# Reading an antibody interface on translation initiation factor 1A

The surface covered here is a patch of neighboring β-strands and their connecting loops, bordered by a short helical stretch near the chain's C-terminal end. Greasy side chains sit among charged ones, so a binder meets both kinds of chemistry within a small area. The target is translation initiation factor 1A from the TACK group of archaea, a protein that helps start protein synthesis on the ribosome. The binder is an antibody Fv, made of a heavy chain (VH) and a light chain (VL).

All structures and binding outcomes below came from computer prediction; none was measured.

Target sequence: MSKRKEDREEVERSLDAEMEELLPADELEIFGRVLEPLGKGHFRVECIDNLIRICRVRGKLRGRRAWIKRGDIVLISLWPFQRTKGDIVVRYDRQQVEWLIEKGYIPRDWATLEEG

Starting design: VH: QVQLQQSAAELARPGASVKMSCKASGYPFTFYVMHWIKQRPGQGLEWIGYIFPQLGIIEYNQKFRDKTTLTADKSSSTAYMQLSSLTSEDSAVYYCARLGSGDNANDYWGQGTLVTVSA VL: QAVVTQESALTTSPGETVTLTCRSSTGALDDDVIANWVQEKPDHLFTGLIGGTSNRLPGVPARFSGSLIGDKAALTITGAQTEDEAIYFCALISVDNTVFGGGTKLTVL

In silico complex, binder last:
């Protein structure tokens, strides 16, 4: 195996390990695509079940809510007693989004292919 | 290309149960909710409920909660609806439908399954 | 329980612009509610027109558009044609509930 192929396979194993902690932990976590900000840290999110939820940022992302924009792929933690609402707990970067698509977690037409 | 193929018409007696199917093709079945809708002759549309196959999430219209059971088989891309304790008010055409949301505007309707309840 | 109200009937002529409305008894539509529009033609032929309140479905003629007008969802047909004679239903869709309106019979004379 060439050195380039070994390096690529090691990066892929590292991404696989990283993503295991970023996947839905149970049925209260669901993938979403941000449609638009609503103000005050709230966002309209289209979830993978094709339903709309109003979500707020949580934890570390509260200080970074201005970085969440239309087209971002996120992980939503649904409120246990109000499934119309949820918390954004992960924002996936471009490499992570491609990983999710390649593994079949989200459909390809969901991805925003914005190139910096 | 997308197709929702529903099972054949049912003739049943009061008190019986019927189970109808809706087979989806041409799209990733598990990623979308499947709605069920009732239309009695000369009437508008009544929403019965939906099922989200990927996570097994089900929501019912309260009116139909004790009347209906929704299930799905992910391996065959087929949604099912069972109606129990049939009465003449259950005589209707029943549709499965995928309804669009947000930026996903694709809607698809099955052709309907006629249920006739007669003594 | 929310009731969704539509005009029972509207009459228009070929080439005219007509707007159908869809109102919830609870008032303004919440941010997690979308409006879909579906056309019914004879023999229970249902064709989706608008999803996500304003997104025209693939293959739907450009004369159909969806929007919000005040507290109502609206379907506008710009330049109505005789084949647009049909019954039009709106559906207000949320995670917990979906409610169909009673339908608007559109006559194009």

Numbering runs sequentially along each chain. In the starting model, VH Phe31 lay against the target's Ile48, Tyr105, Ile106 and Pro107, while VH Val33 met Asp49 and Leu51. VH Ser101 hydrogen-bonded to the backbone of Asn50. On the light chain, VL Asp31 sat by Leu38, Arg44 and Ile54, and VL Val95 covered Leu51, Arg53, Arg83 and Thr84. Each variant below was compared with the running best, which at first was this design.

## 1. VH position 33 and VL position 31

VH valine 33 to leucine with VL aspartate 31 to leucine, against the running best: predicted to be stronger. VH Leu33 kept its predecessor's contacts with the target's Asp49 and Leu51. VL Leu31 gave up the salt bridge to Arg44 but kept the backbone hydrogen bond there and the contacts with Leu38 and Ile54. A nonpolar side chain probably suits those two greasy neighbors better than a charged one, though the pair was not separated. Both mutations were carried forward.

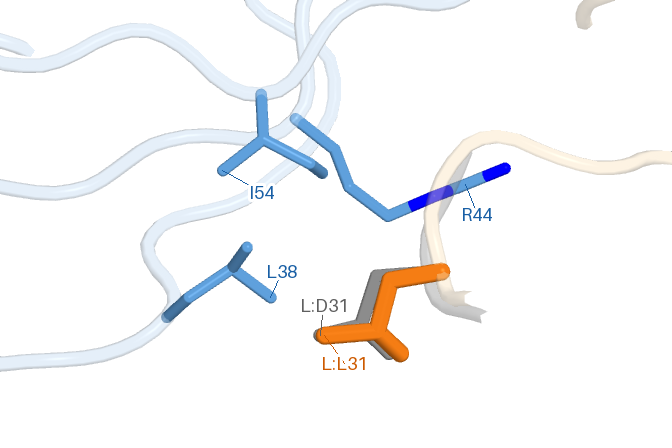
VL aspartate 31 to leucine beside the target's Leu38, Arg44 and Ile54, with the old side chain in gray, the new one in orange and the target's residues in blue. These views use one predicted model apiece and draw its polar contacts as dashes; the text follows the consensus of the predictions, so the two can differ.

## 2. VH positions 32 and 33

Two neighboring residues in the first heavy-chain loop were changed: VH tyrosine 32 to histidine and VH leucine 33 to tyrosine. The predicted outcome for binding was a steep decline. Tyr32 had rested on the target's Asn50, and Leu33 on Asp49 and Leu51; the variant could not be placed reliably, so it offers no new contacts to compare. Tyrosine's extra bulk at position 33 may have been hard to fit. The running best was unchanged.

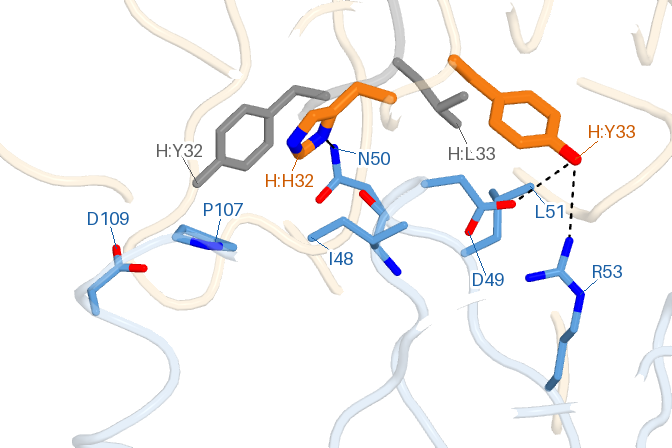
VH leucine 33 to tyrosine and tyrosine 32 to histidine near the target's Asp49, Asn50 and Leu51.

## 3. VH position 31 and VL position 95

Once VH phenylalanine 31 to tyrosine and VL valine 95 to isoleucine were introduced, the interaction was predicted to weaken severely. Phe31 had filled a pocket of contacts with the target's Ile48, Tyr105 and Ile106, while Val95 had covered Leu51, Arg53, Arg83 and Thr84. The model gave no trustworthy placement for the variant. Tyrosine adds a polar hydroxyl to a ring with largely greasy surroundings, a possible cost, but either mutation could be responsible. Neither was kept.

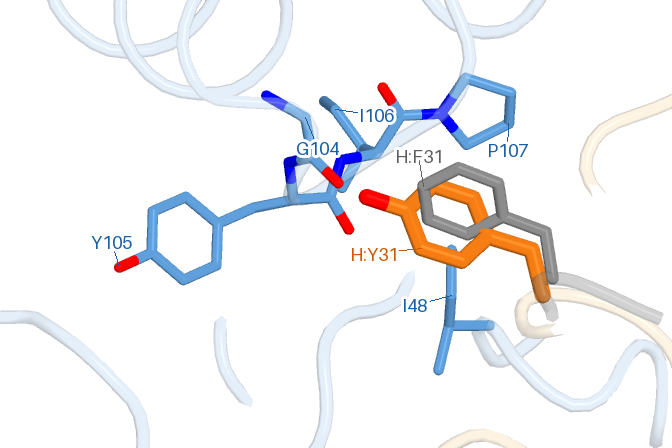
VH phenylalanine 31 to tyrosine, laid onto the earlier design's pose near the target's Ile48, Tyr105, Ile106 and Pro107.

## 4. VH position 33 and VL position 32

VH leucine 33 to methionine with VL aspartate 32 to asparagine, against the running best: predicted to be weaker. Met33 still met the target's Asp49 and Leu51. VL Asn32 settled on Ile52 and Thr84, where Asp32 had only grazed the surface. Elsewhere, VH Tyr50 lost its contact with Leu51, which may account for part of the decline. Both mutations were dropped.

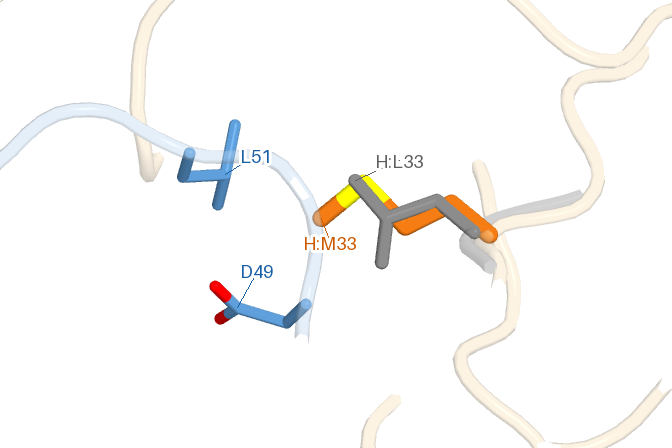
VH leucine 33 to methionine beside the target's Asp49 and Leu51.

## 5. VH position 104 and VL position 93

The next variant carried VH asparagine 104 to tyrosine and VL isoleucine 93 to methionine. Its predicted outcome for binding was a marked decline. Both original residues sat at the margins: Asn104 skimmed the target's Asp109 and Thr112, and Ile93 skimmed Leu51. The variant had no dependable pose. Tyrosine is far larger than asparagine and may have crowded the interface, though the methionine cannot be excluded as the cause. The running best stood.

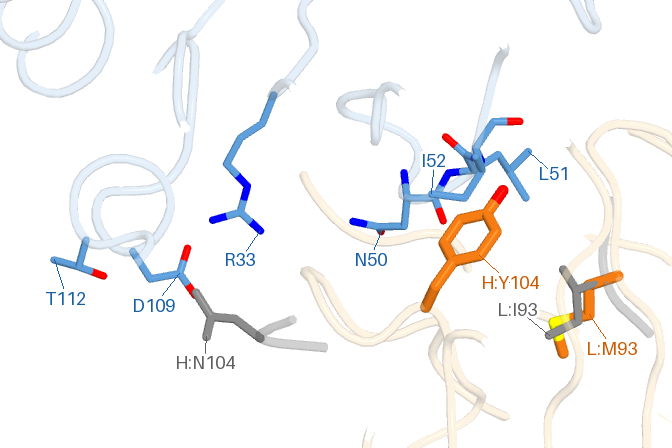
VH asparagine 104 to tyrosine and VL isoleucine 93 to methionine, laid onto the earlier design's pose near the target's Leu51, Asp109 and Thr112.

## 6. VH positions 32 and 33

With VH tyrosine 32 to glutamine and VH leucine 33 to aspartate in place, the interaction was predicted to weaken drastically. The originals had rested on the target's Asn50 (Tyr32) and on Asp49 and Leu51 (Leu33). Again the model could not settle on a placement. Aspartate would bring a negative charge close to the target's own Asp49 and to greasy Leu51, a plausible penalty, though the two mutations were not tested apart. Neither was retained.

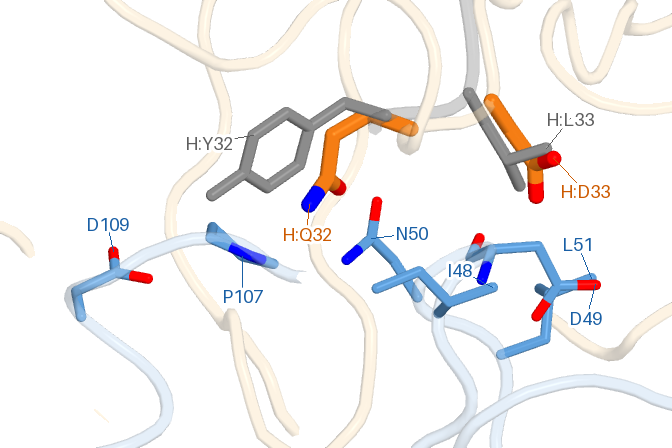
VH leucine 33 to aspartate and tyrosine 32 to glutamine, laid onto the earlier design's pose near the target's Asp49, Asn50 and Leu51.

## 7. VH positions 55 and 101

VH leucine 55 to methionine with VH serine 101 to valine, against the running best: predicted to be weaker. Met55 made fuller contact with the target's Ile30 than Leu55 had. Val101 lay against Glu46, Asn50 and Ile52, but Ser101's hydrogen bond to the backbone of Asn50 was gone. Valine's side chain cannot form such a bond, and that loss may have outweighed the added contact. The running best kept Leu55 and Ser101.

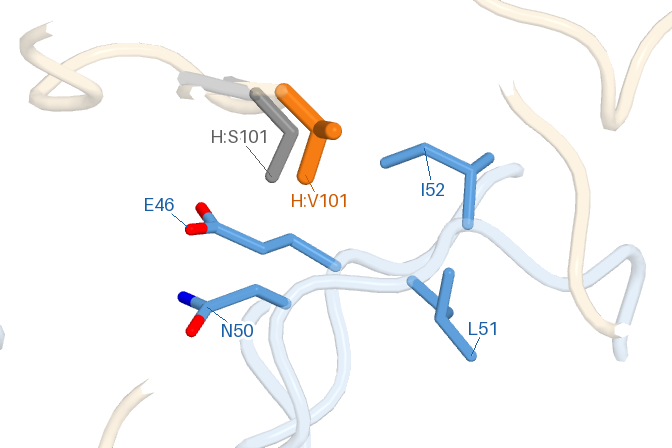
VH serine 101 to valine near the target's Glu46, Asn50, Leu51 and Ile52.

## 8. VH position 57 and VL position 32

Two mutations were made together: VH isoleucine 57 to histidine and VL aspartate 32 to phenylalanine. The predicted outcome for binding was essentially no change. His57 grazed the target's Glu27 where Ile57 had grazed Arg83. Phe32 made firmer contact with Ile52, Ile54 and Thr84 than Asp32 had, but VL Val95 lost its contact with Arg53. Those shifts may have offset each other. The running best was not replaced.

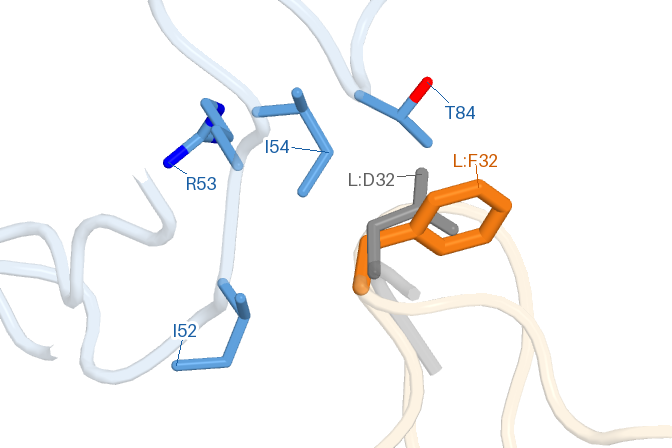
VL aspartate 32 to phenylalanine beside the target's Ile52, Arg53, Ile54 and Thr84.

## 9. VH position 104 and VL position 93

Once VH asparagine 104 to tyrosine and VL isoleucine 93 to proline were introduced, the interaction was predicted to weaken greatly. Here Tyr104 returned with a different partner, and again no reliable pose emerged in which to follow the old, light contacts with the target's Asp109, Thr112 and Leu51. Tyrosine's size is a shared suspect in both variants, but neither tested it alone. Both mutations were discarded.

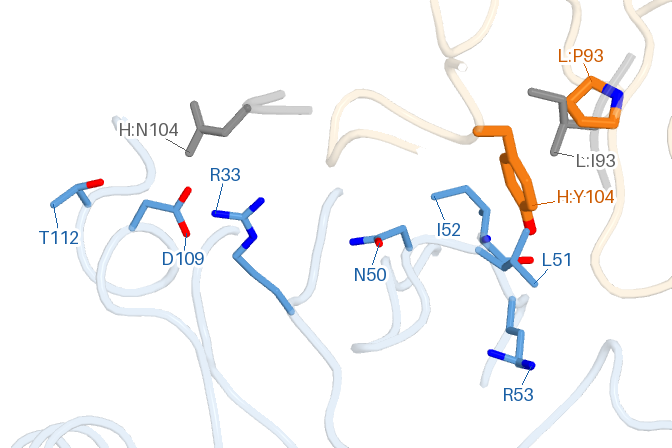
VH asparagine 104 to tyrosine and VL isoleucine 93 to proline, laid onto the earlier design's pose near the target's Leu51, Asp109 and Thr112.

## 10. VH positions 103 and 107

VH aspartate 103 to methionine with VH aspartate 107 to serine, against the running best: predicted to be stronger. Asp103 had only skimmed the target's Glu46 and Leu113. Met103 settled against Arg33, Leu35, Glu46 and Trp110, and its backbone hydrogen-bonded to Glu46. Position 107 had no steady contact before or after. Replacing a negative charge near Glu46 with a greasy side chain probably helped. VH Phe31 and Leu33 also gained backbone hydrogen bonds to Asn50, while VH Glu59 lost its salt bridge to Arg83. Both mutations joined the running best.

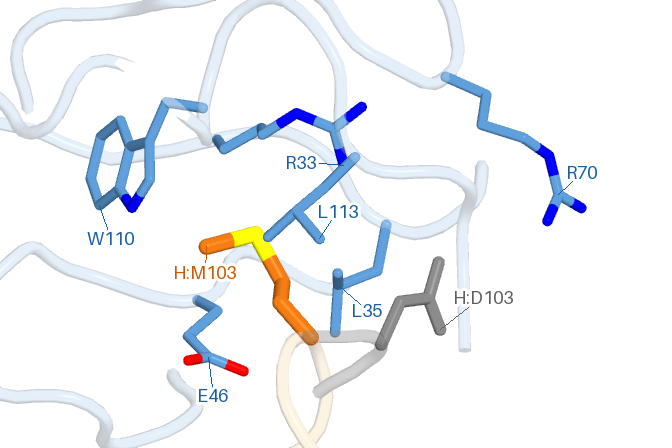
VH aspartate 103 to methionine near the target's Arg33, Leu35, Glu46, Arg70, Trp110 and Leu113.

## 11. VH positions 33 and 104

This variant combined VH leucine 33 to valine and VH asparagine 104 to serine. The predicted outcome for binding was a sharp decline. Val33 kept its contacts with the target's Asp49 and Asn50 but lost Leu51, perhaps because valine is shorter. Ser104 grazed Arg33 and Glu46 instead of Asp109, and VH Met103 came away from Trp110. These losses look modest beside so large a drop, so the contacts explain it only partly. The running best kept Leu33 and Asn104.

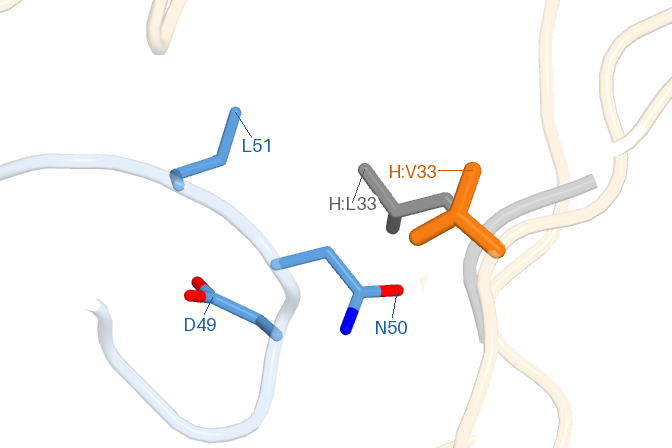
VH leucine 33 to valine beside the target's Asp49, Asn50 and Leu51.

## 12. VH positions 33 and 101

With VH leucine 33 to isoleucine and VH serine 101 to glycine in place, the interaction was predicted to weaken. Ile33 still reached the target's Asp49 and Leu51 but lost its contact and backbone hydrogen bond with Asn50. Ser101 had hydrogen-bonded to Glu46; glycine, with no side chain to offer, merely brushed it. VH Met103 also lost Glu46 and Trp110. The missing serine side chain may have contributed, but the effects cannot be divided. Neither mutation was adopted.

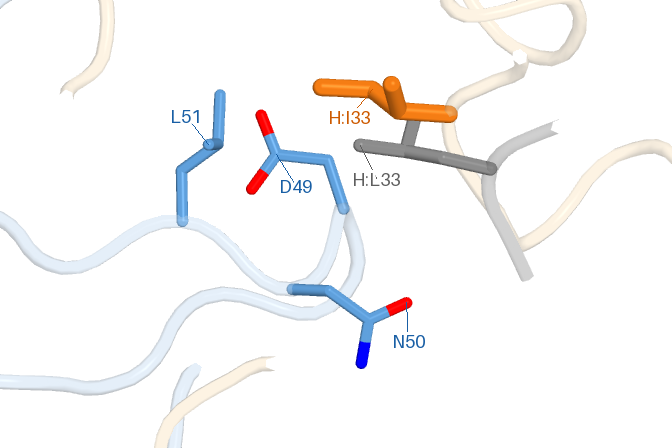
VH leucine 33 to isoleucine beside the target's Asp49, Asn50 and Leu51.

## 13. VH position 31 and VL position 95

VH phenylalanine 31 to valine with VL valine 95 to alanine, against the running best: predicted to be far weaker. Phe31 had covered the target's Ile48, Tyr105, Ile106 and Pro107; Val31 only grazed Ile48 and Asp49. Ala95 reached Arg83 and Thr84 but no longer Leu51 or Arg53. Both replacements are smaller, which probably left greasy surface uncovered. Which mattered more is unknown, and the running best was untouched.

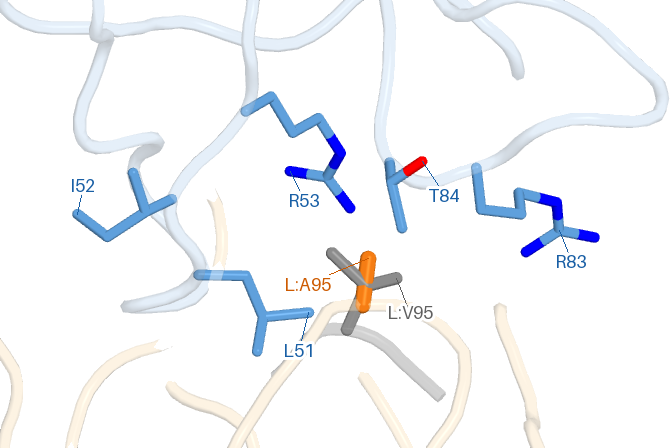
VL valine 95 to alanine near the target's Leu51, Ile52, Arg53, Arg83 and Thr84.

## 14. VH position 102 and VL position 32

Two further mutations were paired: VH glycine 102 to alanine and VL aspartate 32 to valine. The predicted outcome for binding was an improvement. Ala102 kept the backbone hydrogen bond to the target's Glu46 and added contact with Leu35 and Ile52. Val32 covered Ile52, Arg53, Ile54 and Thr84, more than Asp32 had. Small greasy side chains probably suit these largely nonpolar neighbors, though the credit cannot be split. The VH Glu59 salt bridge to Arg83 also returned. Both mutations were carried forward.

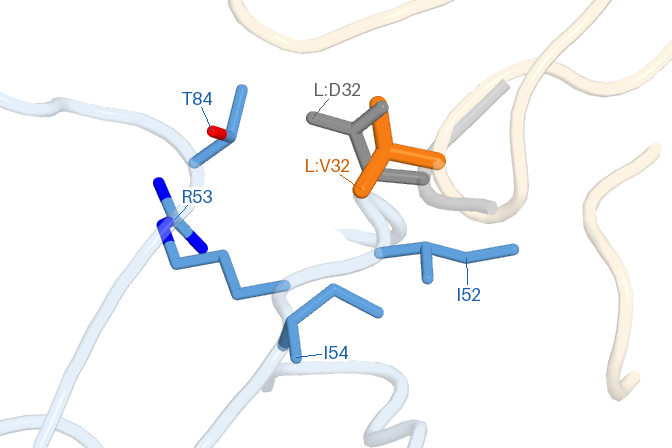
VL aspartate 32 to valine beside the target's Ile52, Arg53, Ile54 and Thr84.

## 15. VH position 103 and VL position 32

Once VH methionine 103 to glutamate and VL valine 32 to aspartate were introduced, the interaction was predicted to weaken. Glu103 formed a salt bridge with the target's Arg70 and kept its backbone hydrogen bond to Glu46, but lost Trp110. Asp32 kept only Ile52 of Val32's contacts. Putting charge where greasy side chains had been probably cost more than the new salt bridge returned. Met103 and Val32 stayed in the running best.

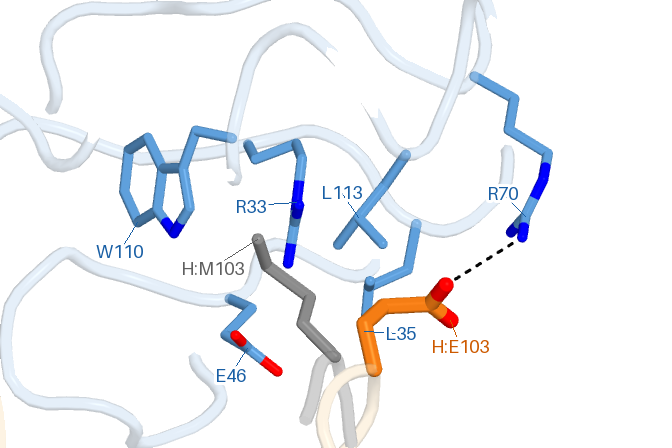
VH methionine 103 to glutamate near the target's Arg33, Leu35, Glu46, Arg70, Trp110 and Leu113.

## 16. VL positions 31 and 94

VL leucine 31 to glutamate with VL serine 94 to asparagine, against the running best: predicted to be about equivalent. Glu31 gained a salt bridge to the target's Arg44 and kept Leu38, but lost Ile54 and sat near the like-charged Glu36. Asn94, like Ser94, only skimmed Leu51. The attraction to Arg44 may have been balanced by the repulsion and the lost contact. Neither mutation was carried forward.

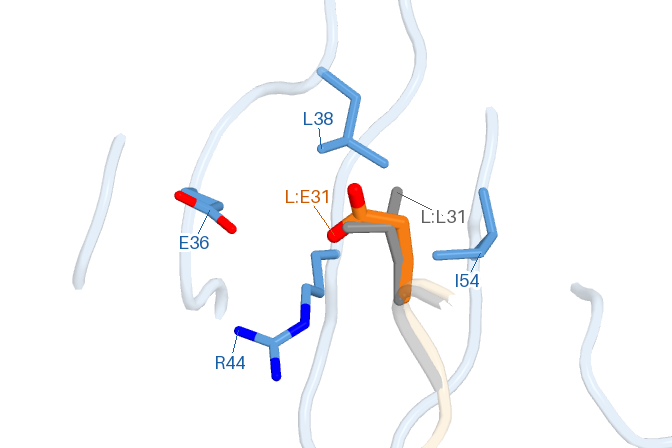
VL leucine 31 to glutamate near the target's Glu36, Leu38, Arg44 and Ile54.

## The final design

The overall best was the design reached with variant 14. It carries VH Leu33, Ala102, Met103 and Ser107, and VL Leu31 and Val32. It was predicted to bind far more strongly than the start, with a confidently modeled interface.

Final design: VH: QVQLQQSAAELARPGASVKMSCKASGYPFTFYLMHWIKQRPGQGLEWIGYIFPQLGIIEYNQKFRDKTTLTADKSSSTAYMQLSSLTSEDSAVYYCARLGSAMNANSYWGQGTLVTVSA VL: QAVVTQESALTTSPGETVTLTCRSSTGALDLVVIANWVQEKPDHLFTGLIGGTSNRLPGVPARFSGSLIGDKAALTITGAQTEDEAIYFCALISVDNTVFGGGTKLTVL

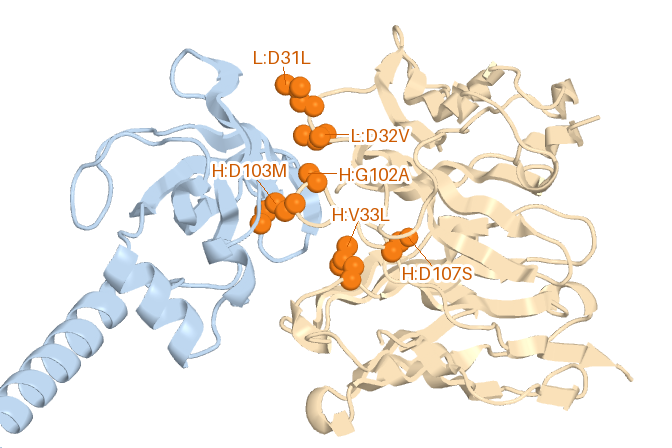
The whole final complex, with the target in pale blue, the binder in pale orange and the side chains that differ from the start as orange spheres.

## What this target wants from a binder

The predictions favor a greasy core framed by a few polar contacts. At VH 31, they favor phenylalanine against the target's Ile48, Tyr105, Ile106 and Pro107; tyrosine and valine both came with severe losses, though VL 95 changed each time. At VH 33, leucine was the best residue seen, and every later replacement accompanied a decline, always alongside another mutation.

In the third heavy-chain loop, serine at 101 offers a hydrogen bond that valine and glycine cannot, alanine at 102 fits near Leu35 and Ile52, and methionine at 103 suits the stretch from Leu35 to Trp110. Acidic residues at 103 fared worse in both comparisons, even with a salt bridge to Arg70 in one. Tyrosine at 104 is best avoided, with the caveat that VL 93 always changed too.

On the light chain, position 31 appears tolerant: leucine and glutamate came out about even. Position 32 favors valine beside Ile52 and Ile54, while phenylalanine there was neutral against aspartate. Valine at 95 is the safer choice, though its replacements were never tested alone. The salt bridge from VH Glu59 to Arg83 looks helpful but not essential, since one predicted improvement occurred without it.